User: The target is the chromosome partitioning protein ParA from Gammaproteobacteria, possibly just one domain of it: MSIQNIRLLLNQLQDEIRTTDLDPETRRMIEDLEAEVQSVHDIDSDDADRDMDGADTTQIAEQATLLETRFAAEHPTAERVMREIINTLARIGI

The starting binder is an antibody Fv: VH: EVQLVQSGAEVKKPGASVKVSCKASGYYFLVTAMYWVRQAPGQGLEWIGEILPRYRDTNFNEKFKSRATLTVDTSTSTAYLELSSLRSEDTAVYYCARGGGLDYWGQGTLVTVSS VL: DIQMTQSPSSLSASVGDRVTITCKASQNINNDLAWFQQKPGKAPKGLIRSGNPMRSGVPSRFSGSGSGTDFTLTISSLQPEDFATYYCQQYDDNSSTFGQGTKVEIK

How does it sit on the target?

Reply: Every structure and binding outcome here comes from computation, with nothing measured. H: and L: mark the binder's heavy and light chains, each numbered sequentially, and unprefixed residues are the target's.

CDR-H2 lies against a helical surface. H:Glu50, H:Arg54 and H:Asp57 form salt bridges with Arg91, Glu68 and Arg83 respectively, while H:Leu52 and H:Tyr55 add packing. H:Ala33 and H:Gly100 make backbone hydrogen bonds with Ala90 and Arg91, and H:Val31 rests on Ala61. The light chain reaches Met1, Arg91 and Ile92.

User: In which direction does H:Y28L push binding?

Reply: Nowhere; predicted binding stays about level. In CDR-H1, H:Tyr28 only grazes Glu62, and the leucine settles against Thr58 instead. Trading one small contact for another seems to matter little, so the starting design remains the current lead.

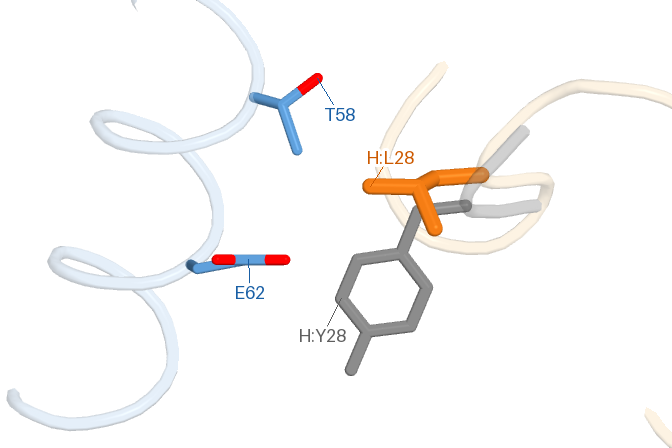
H:Y28L beside Thr58 and Glu62, with the old side chain gray, the new one orange and target residues blue. These views use one predicted model apiece and draw its polar contacts as dashes; the text follows the consensus of the predictions, so the two can differ.

User: What happens to affinity with H:Y55G?

Reply: Predicted affinity falls, and the mutant cannot be placed reliably on the target. H:Tyr55 hydrogen-bonds to Glu68 and lies against Arg83 and Ile86. Glycine offers neither hydroxyl nor ring and may also loosen CDR-H2, which plausibly explains the loss. The tyrosine stays.

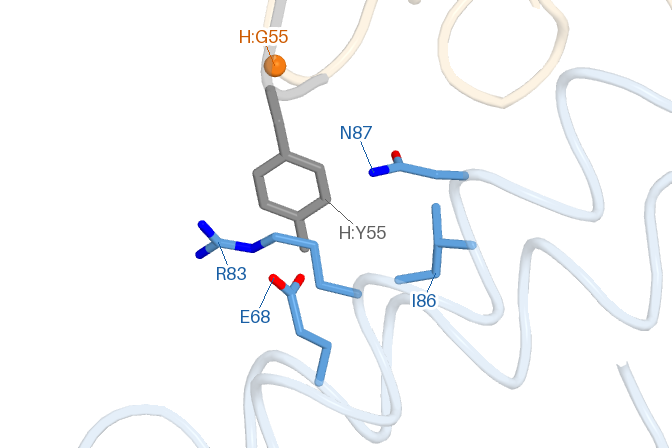
H:Y55G with Glu68, Arg83, Ile86 and Asn87.

User: True or false: L:D92Y strengthens binding.

Reply: True, predicted binding improves, and this mutant becomes the current lead. The contacts don't explain why: both aspartate and tyrosine at this CDR-L3 position merely brush Met1. Elsewhere, H:Arg54 loses its salt bridge with Glu68, so that pairing appears dispensable.

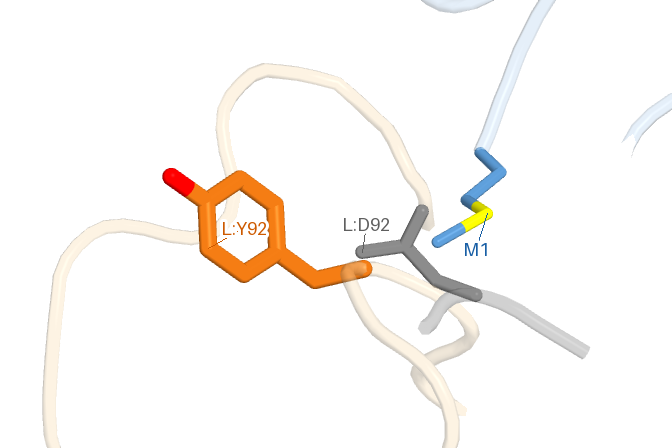
L:D92Y next to Met1.

User: Would you expect H:G101P to help the binder engage the target?

Reply: No, it is predicted to hinder engagement. H:Gly101 in CDR-H3 has only slight contact with Arg91, whereas proline presses against Arg50 and Gly93. Proline restricts the backbone and lacks an amide hydrogen, so it may force a less suitable loop shape despite the added packing. The current lead keeps glycine.

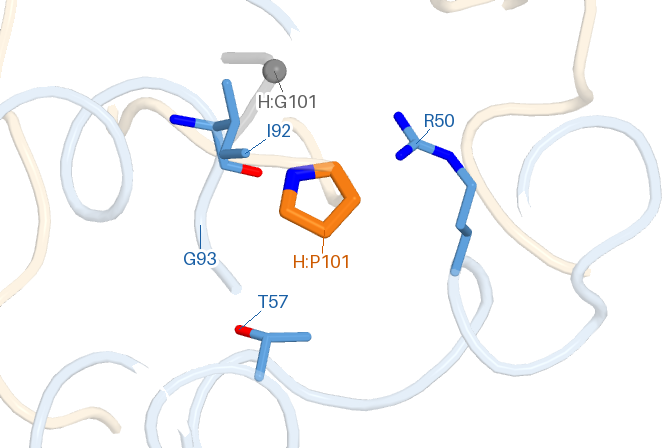
H:G101P near Arg50, Thr57, Ile92 and Gly93, with the old binder laid onto the new pose.

User: If the H:Y35K/H:Y55L/H:D57K/L:S50G mutant were made, would it lose grip?

Reply: Yes, its modelled grip loosens greatly, and no trustworthy pose emerges. In the current lead, H:Tyr35 skims Arg91 and L:Ser50 has no consistent contact. H:Tyr55 bonds to Glu68, which leucine cannot do, and H:Asp57 pairs with Arg83 and hydrogen-bonds to Asn87. Lysines at H:35 and H:57 would bring positive charge toward target arginines. Repulsion is plausible, but no single edit can be blamed, and none is kept.

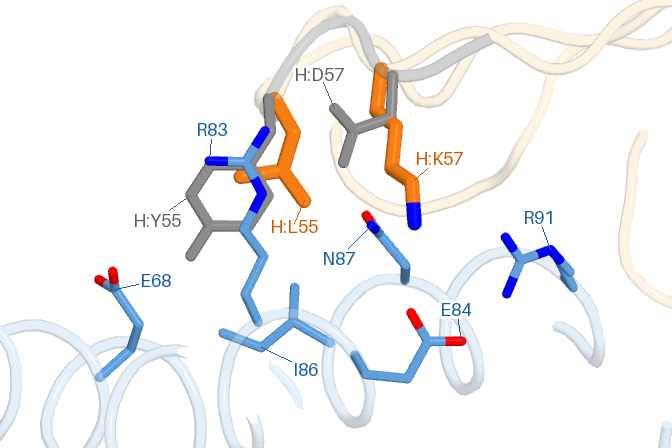
H:Y55L/H:D57K near Glu68, Arg83, Ile86, Asn87 and Arg91, with the mutant laid onto the earlier design's pose.

User: Is complex formation favoured or disfavoured by H:D57N?

Reply: Strongly disfavoured, in the prediction. Asparagine is about the size of aspartate but neutral. The Arg83 salt bridge disappears, the Asn87 hydrogen bond fades to a faint touch, and the binder shifts. H:Tyr28 now meets Glu62 and H:Arg54 regains its bridge to Glu68, without making up the loss. This suggests the negative charge helps hold the pose, and H:Asp57 stays.

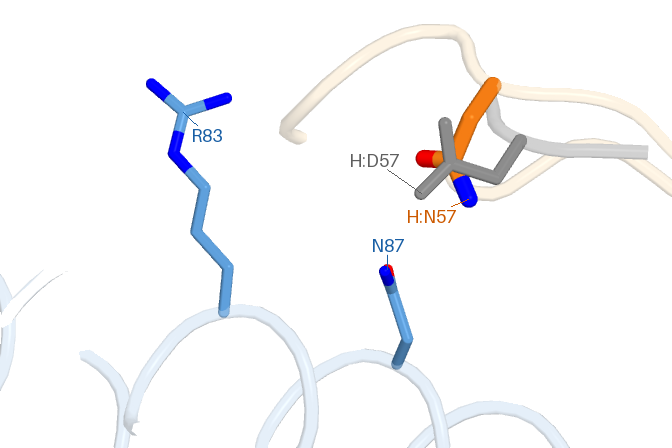
H:D57N with Arg83 and Asn87.

User: Which way does H:Y28S/H:L52K/L:D32Y/L:N94S move binding?

Reply: Far downward, as computed, leaving the pose uncertain. In the current lead, H:Tyr28 rests on Thr58 and H:Leu52 on Asn87 and Arg91. L:Asp32 lightly meets Met1 and Ser2, and L:Asn94 grazes Met1, Glu84 and Arg91. Replacing a hydrophobic leucine with lysine beside Arg91 could be costly, though the edits' effects cannot be separated. All are dropped.

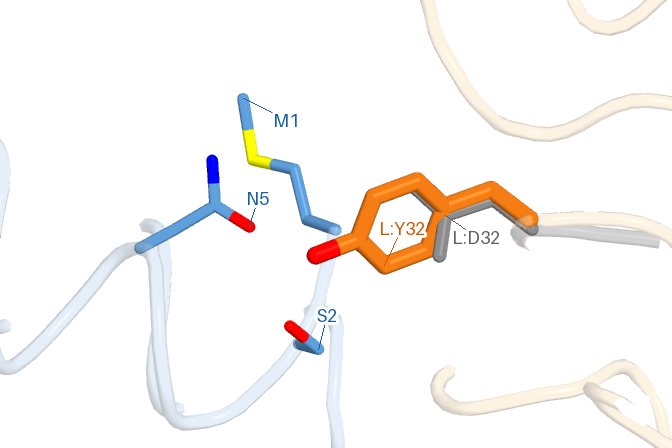
L:D32Y near Met1, Ser2 and Asn5, with the mutant laid onto the earlier design's pose.

User: How does affinity respond to H:E50Y?

Reply: Predicted affinity drops. H:Glu50 in CDR-H2 forms a salt bridge with Arg91, and tyrosine only lies against that arginine. An aromatic ring can be a good partner for arginine, but here it apparently does not replace the opposite charge. The glutamate is retained.

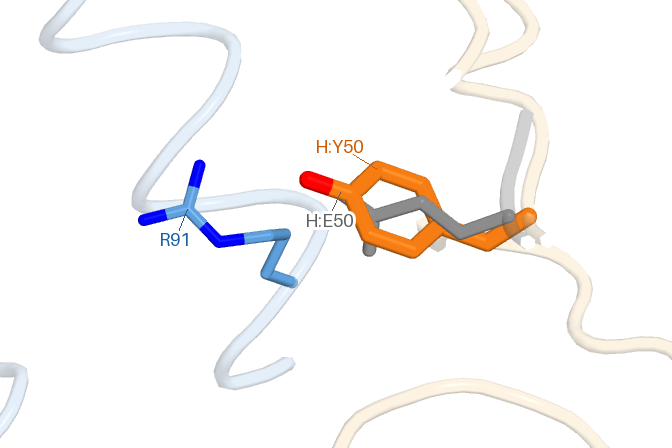
H:E50Y facing Arg91.

User: True or false: L:P53N tightens binding.

Reply: False; computed binding is essentially unchanged. Neither proline nor asparagine at this CDR-L2 position keeps a steady contact with the target, so there seems little to gain or lose in the swap. The current lead stands.

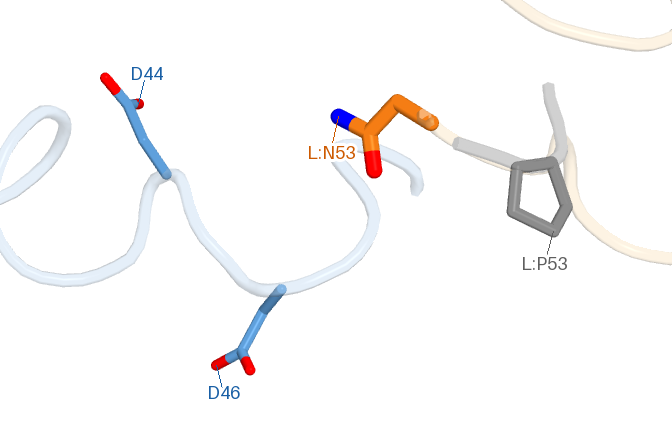
L:P53N with Asp44 and Asp46, the old binder laid onto the new pose.

User: Should L:M54W help engagement?

Reply: No, engagement seems unaffected in the model. L:Met54, also in CDR-L2, makes no lasting target contact, and neither does the larger tryptophan. Extra hydrophobic surface presumably helps only if it meets something. The edit is not carried forward.

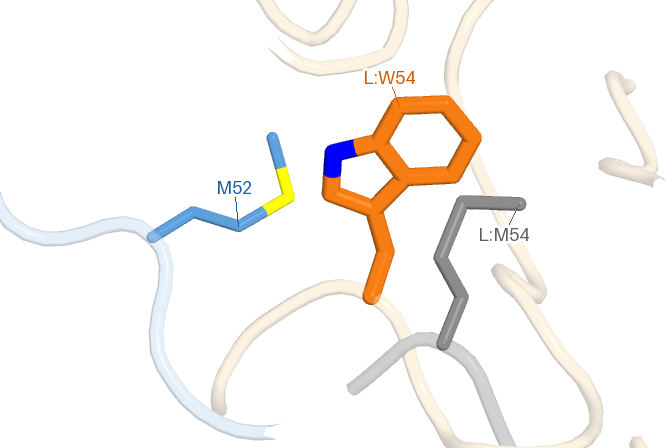
L:M54W with the target's Met52.

User: Would the H:D57S mutant lose grip?

Reply: Yes, its predicted grip is much looser, with no dependable pose. Serine can hydrogen-bond, but it is shorter than aspartate and uncharged, so it cannot reproduce the salt bridge with Arg83 and may not reach Asn87. Together with the asparagine result, this points to a need for the carboxylate. The current lead keeps it.

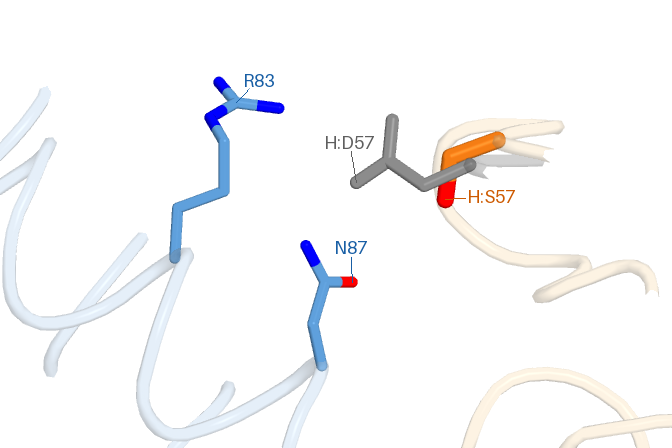
H:D57S beside Arg83 and Asn87.

User: Does H:G100N favour or disfavour the complex?

Reply: The complex is predicted to be favoured, and this mutant becomes the current lead. H:Gly100 in CDR-H3 offers just a backbone hydrogen bond with Arg91. Asparagine preserves it, nestles against Arg91 and Ile92, and adds a hydrogen bond to the backbone of Met1. H:Arg54 also gains contact with Ile86. The small polar side chain probably helps by filling space while leaving the existing bond intact.

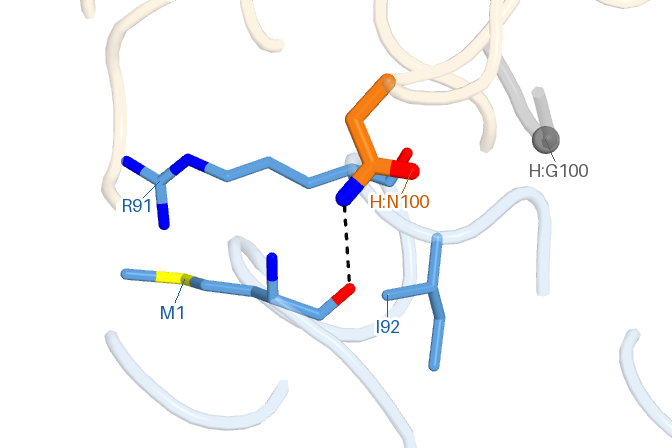
H:G100N among Met1, Arg91 and Ile92, with the old binder laid onto the new pose.

User: In which direction does H:R54Y push binding?

Reply: Sharply downward, according to the prediction. H:Arg54 in CDR-H2 lies against Thr65 and Ile86. Tyrosine keeps both contacts and adds packing and a hydrogen bond with Glu68. Elsewhere, H:Tyr28 gains contact with Ala61 and L:Asp32 bonds to the Met1 backbone.

However, H:Asn100 loses its hydrogen bond to Met1, as does the backbone of L:Tyr92, and H:Glu50 loses its packing against Arg91. The rigid ring may seat the binder differently, at a cost to distant contacts, or the positive charge near Glu68 may matter even without a salt bridge. Arginine stays.

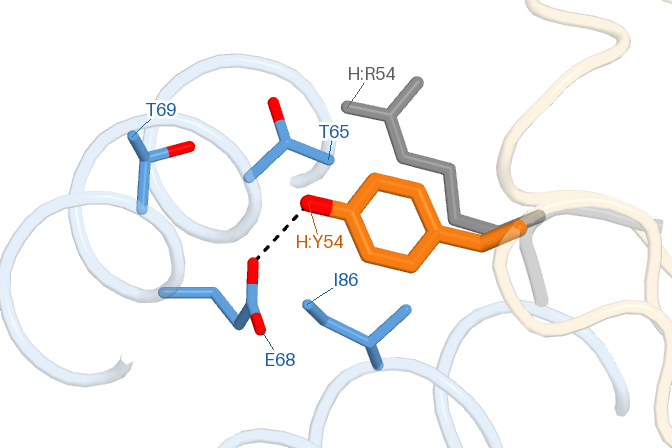
H:R54Y with Thr65, Glu68, Thr69 and Ile86.

User: What happens to affinity with H:L52F/H:G99R/H:N100K/L:Y92K?

Reply: Predicted affinity falls steeply, and the mutant has no convincing placement. In the current lead, H:Leu52 contacts Asn87 and Arg91, H:Gly99 skims Arg91, H:Asn100 engages Met1, Arg91 and Ile92, and L:Tyr92 shares a backbone hydrogen bond with Met1. The edits add bulk and positive charge around Arg91 and Met1. Crowding and repulsion are both plausible, but individual effects are unknown. None is kept.

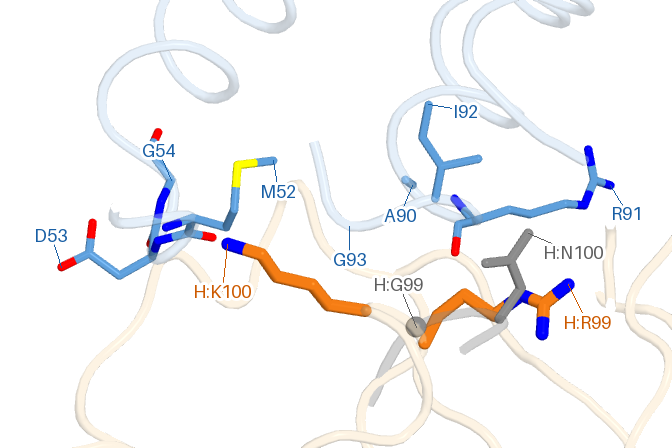
H:N100K/H:G99R near Met52, Asp53, Arg91 and Ile92, with the mutant laid onto the earlier design's pose.

User: True or false: H:V31Y/H:T32S/H:G99T/L:P53R strengthens binding.

Reply: True, modelled binding improves, making this mutant the current lead. In CDR-H1, H:Tyr31 spreads across Thr58, Ala61 and Glu62, where valine reached only Ala61. H:Ser32 brushes Ala90 and Gly93 just as threonine did. H:Thr99 rests against Ile92, where glycine only grazed Arg91. L:Arg53 forms a salt bridge with Asp44 from a position where proline and asparagine had no steady partner.

Elsewhere, L:Asp32 gains packing and a hydrogen bond with Met1, while L:Arg49 loses its bond to the Ile92 backbone. Broader packing and the new charge pair could both contribute, but the credit belongs to the set.

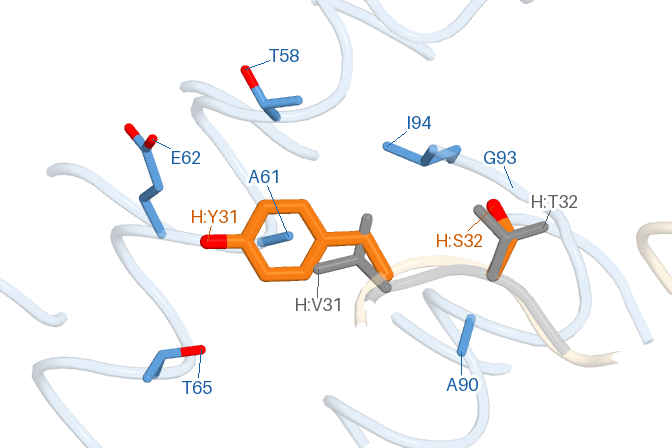
H:V31Y/H:T32S with Thr58, Ala61, Glu62, Ala90 and Gly93.

User: Which design is best overall?

Reply: That last mutant, which carries H:V31Y/H:T32S/H:G99T/H:G100N/L:P53R/L:D92Y. It is predicted to bind far better than the start, with moderate confidence in its interface.

Its sequence is: VH: EVQLVQSGAEVKKPGASVKVSCKASGYYFLYSAMYWVRQAPGQGLEWIGEILPRYRDTNFNEKFKSRATLTVDTSTSTAYLELSSLRSEDTAVYYCARTNGLDYWGQGTLVTVSS VL: DIQMTQSPSSLSASVGDRVTITCKASQNINNDLAWFQQKPGKAPKGLIRSGNRMRSGVPSRFSGSGSGTDFTLTISSLQPEDFATYYCQQYYDNSSTFGQGTKVEIK

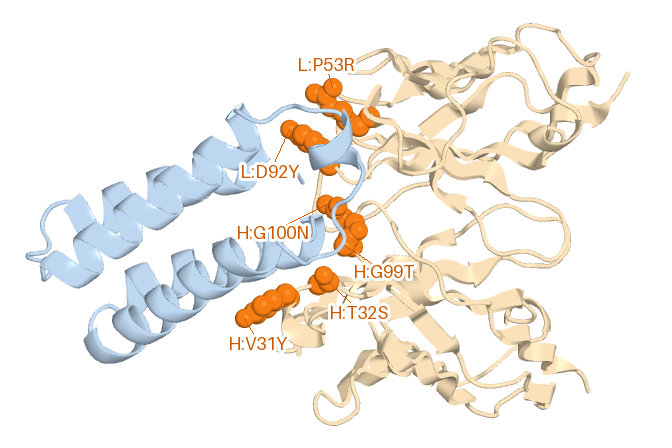
The final complex, with the target pale blue, the binder pale orange and side chains that differ from the start as orange spheres.

User: What does this target want from a binder?

Reply: The predictions favour acidic partners for its arginines: H:Asp57 for Arg83 and H:Glu50 for Arg91. They also favour H:Tyr55, which combines packing with a hydrogen bond to Glu68, and arginine over tyrosine at H:54. H:Leu52 lies against Asn87 and Arg91, though it is never changed alone.

In CDR-H3, the preference is for a small polar asparagine at H:100, reaching Met1, Arg91 and Ile92, with glycine over proline at H:101. Tyrosine is preferred to aspartate at L:92, for unclear reasons. A broad ring at H:31, a compact threonine at H:99 and an arginine at L:53 facing Asp44 are supported only as a group, along with H:Ser32. The single swaps at H:28 and L:54 make little difference.

The predictions argue against neutralising either CDR-H2 acid, stripping away the H:55 ring and, less certainly, placing long positive side chains near Arg83 or Arg91. They also discourage gaining a local contact at the expense of those around Met1 and Arg91.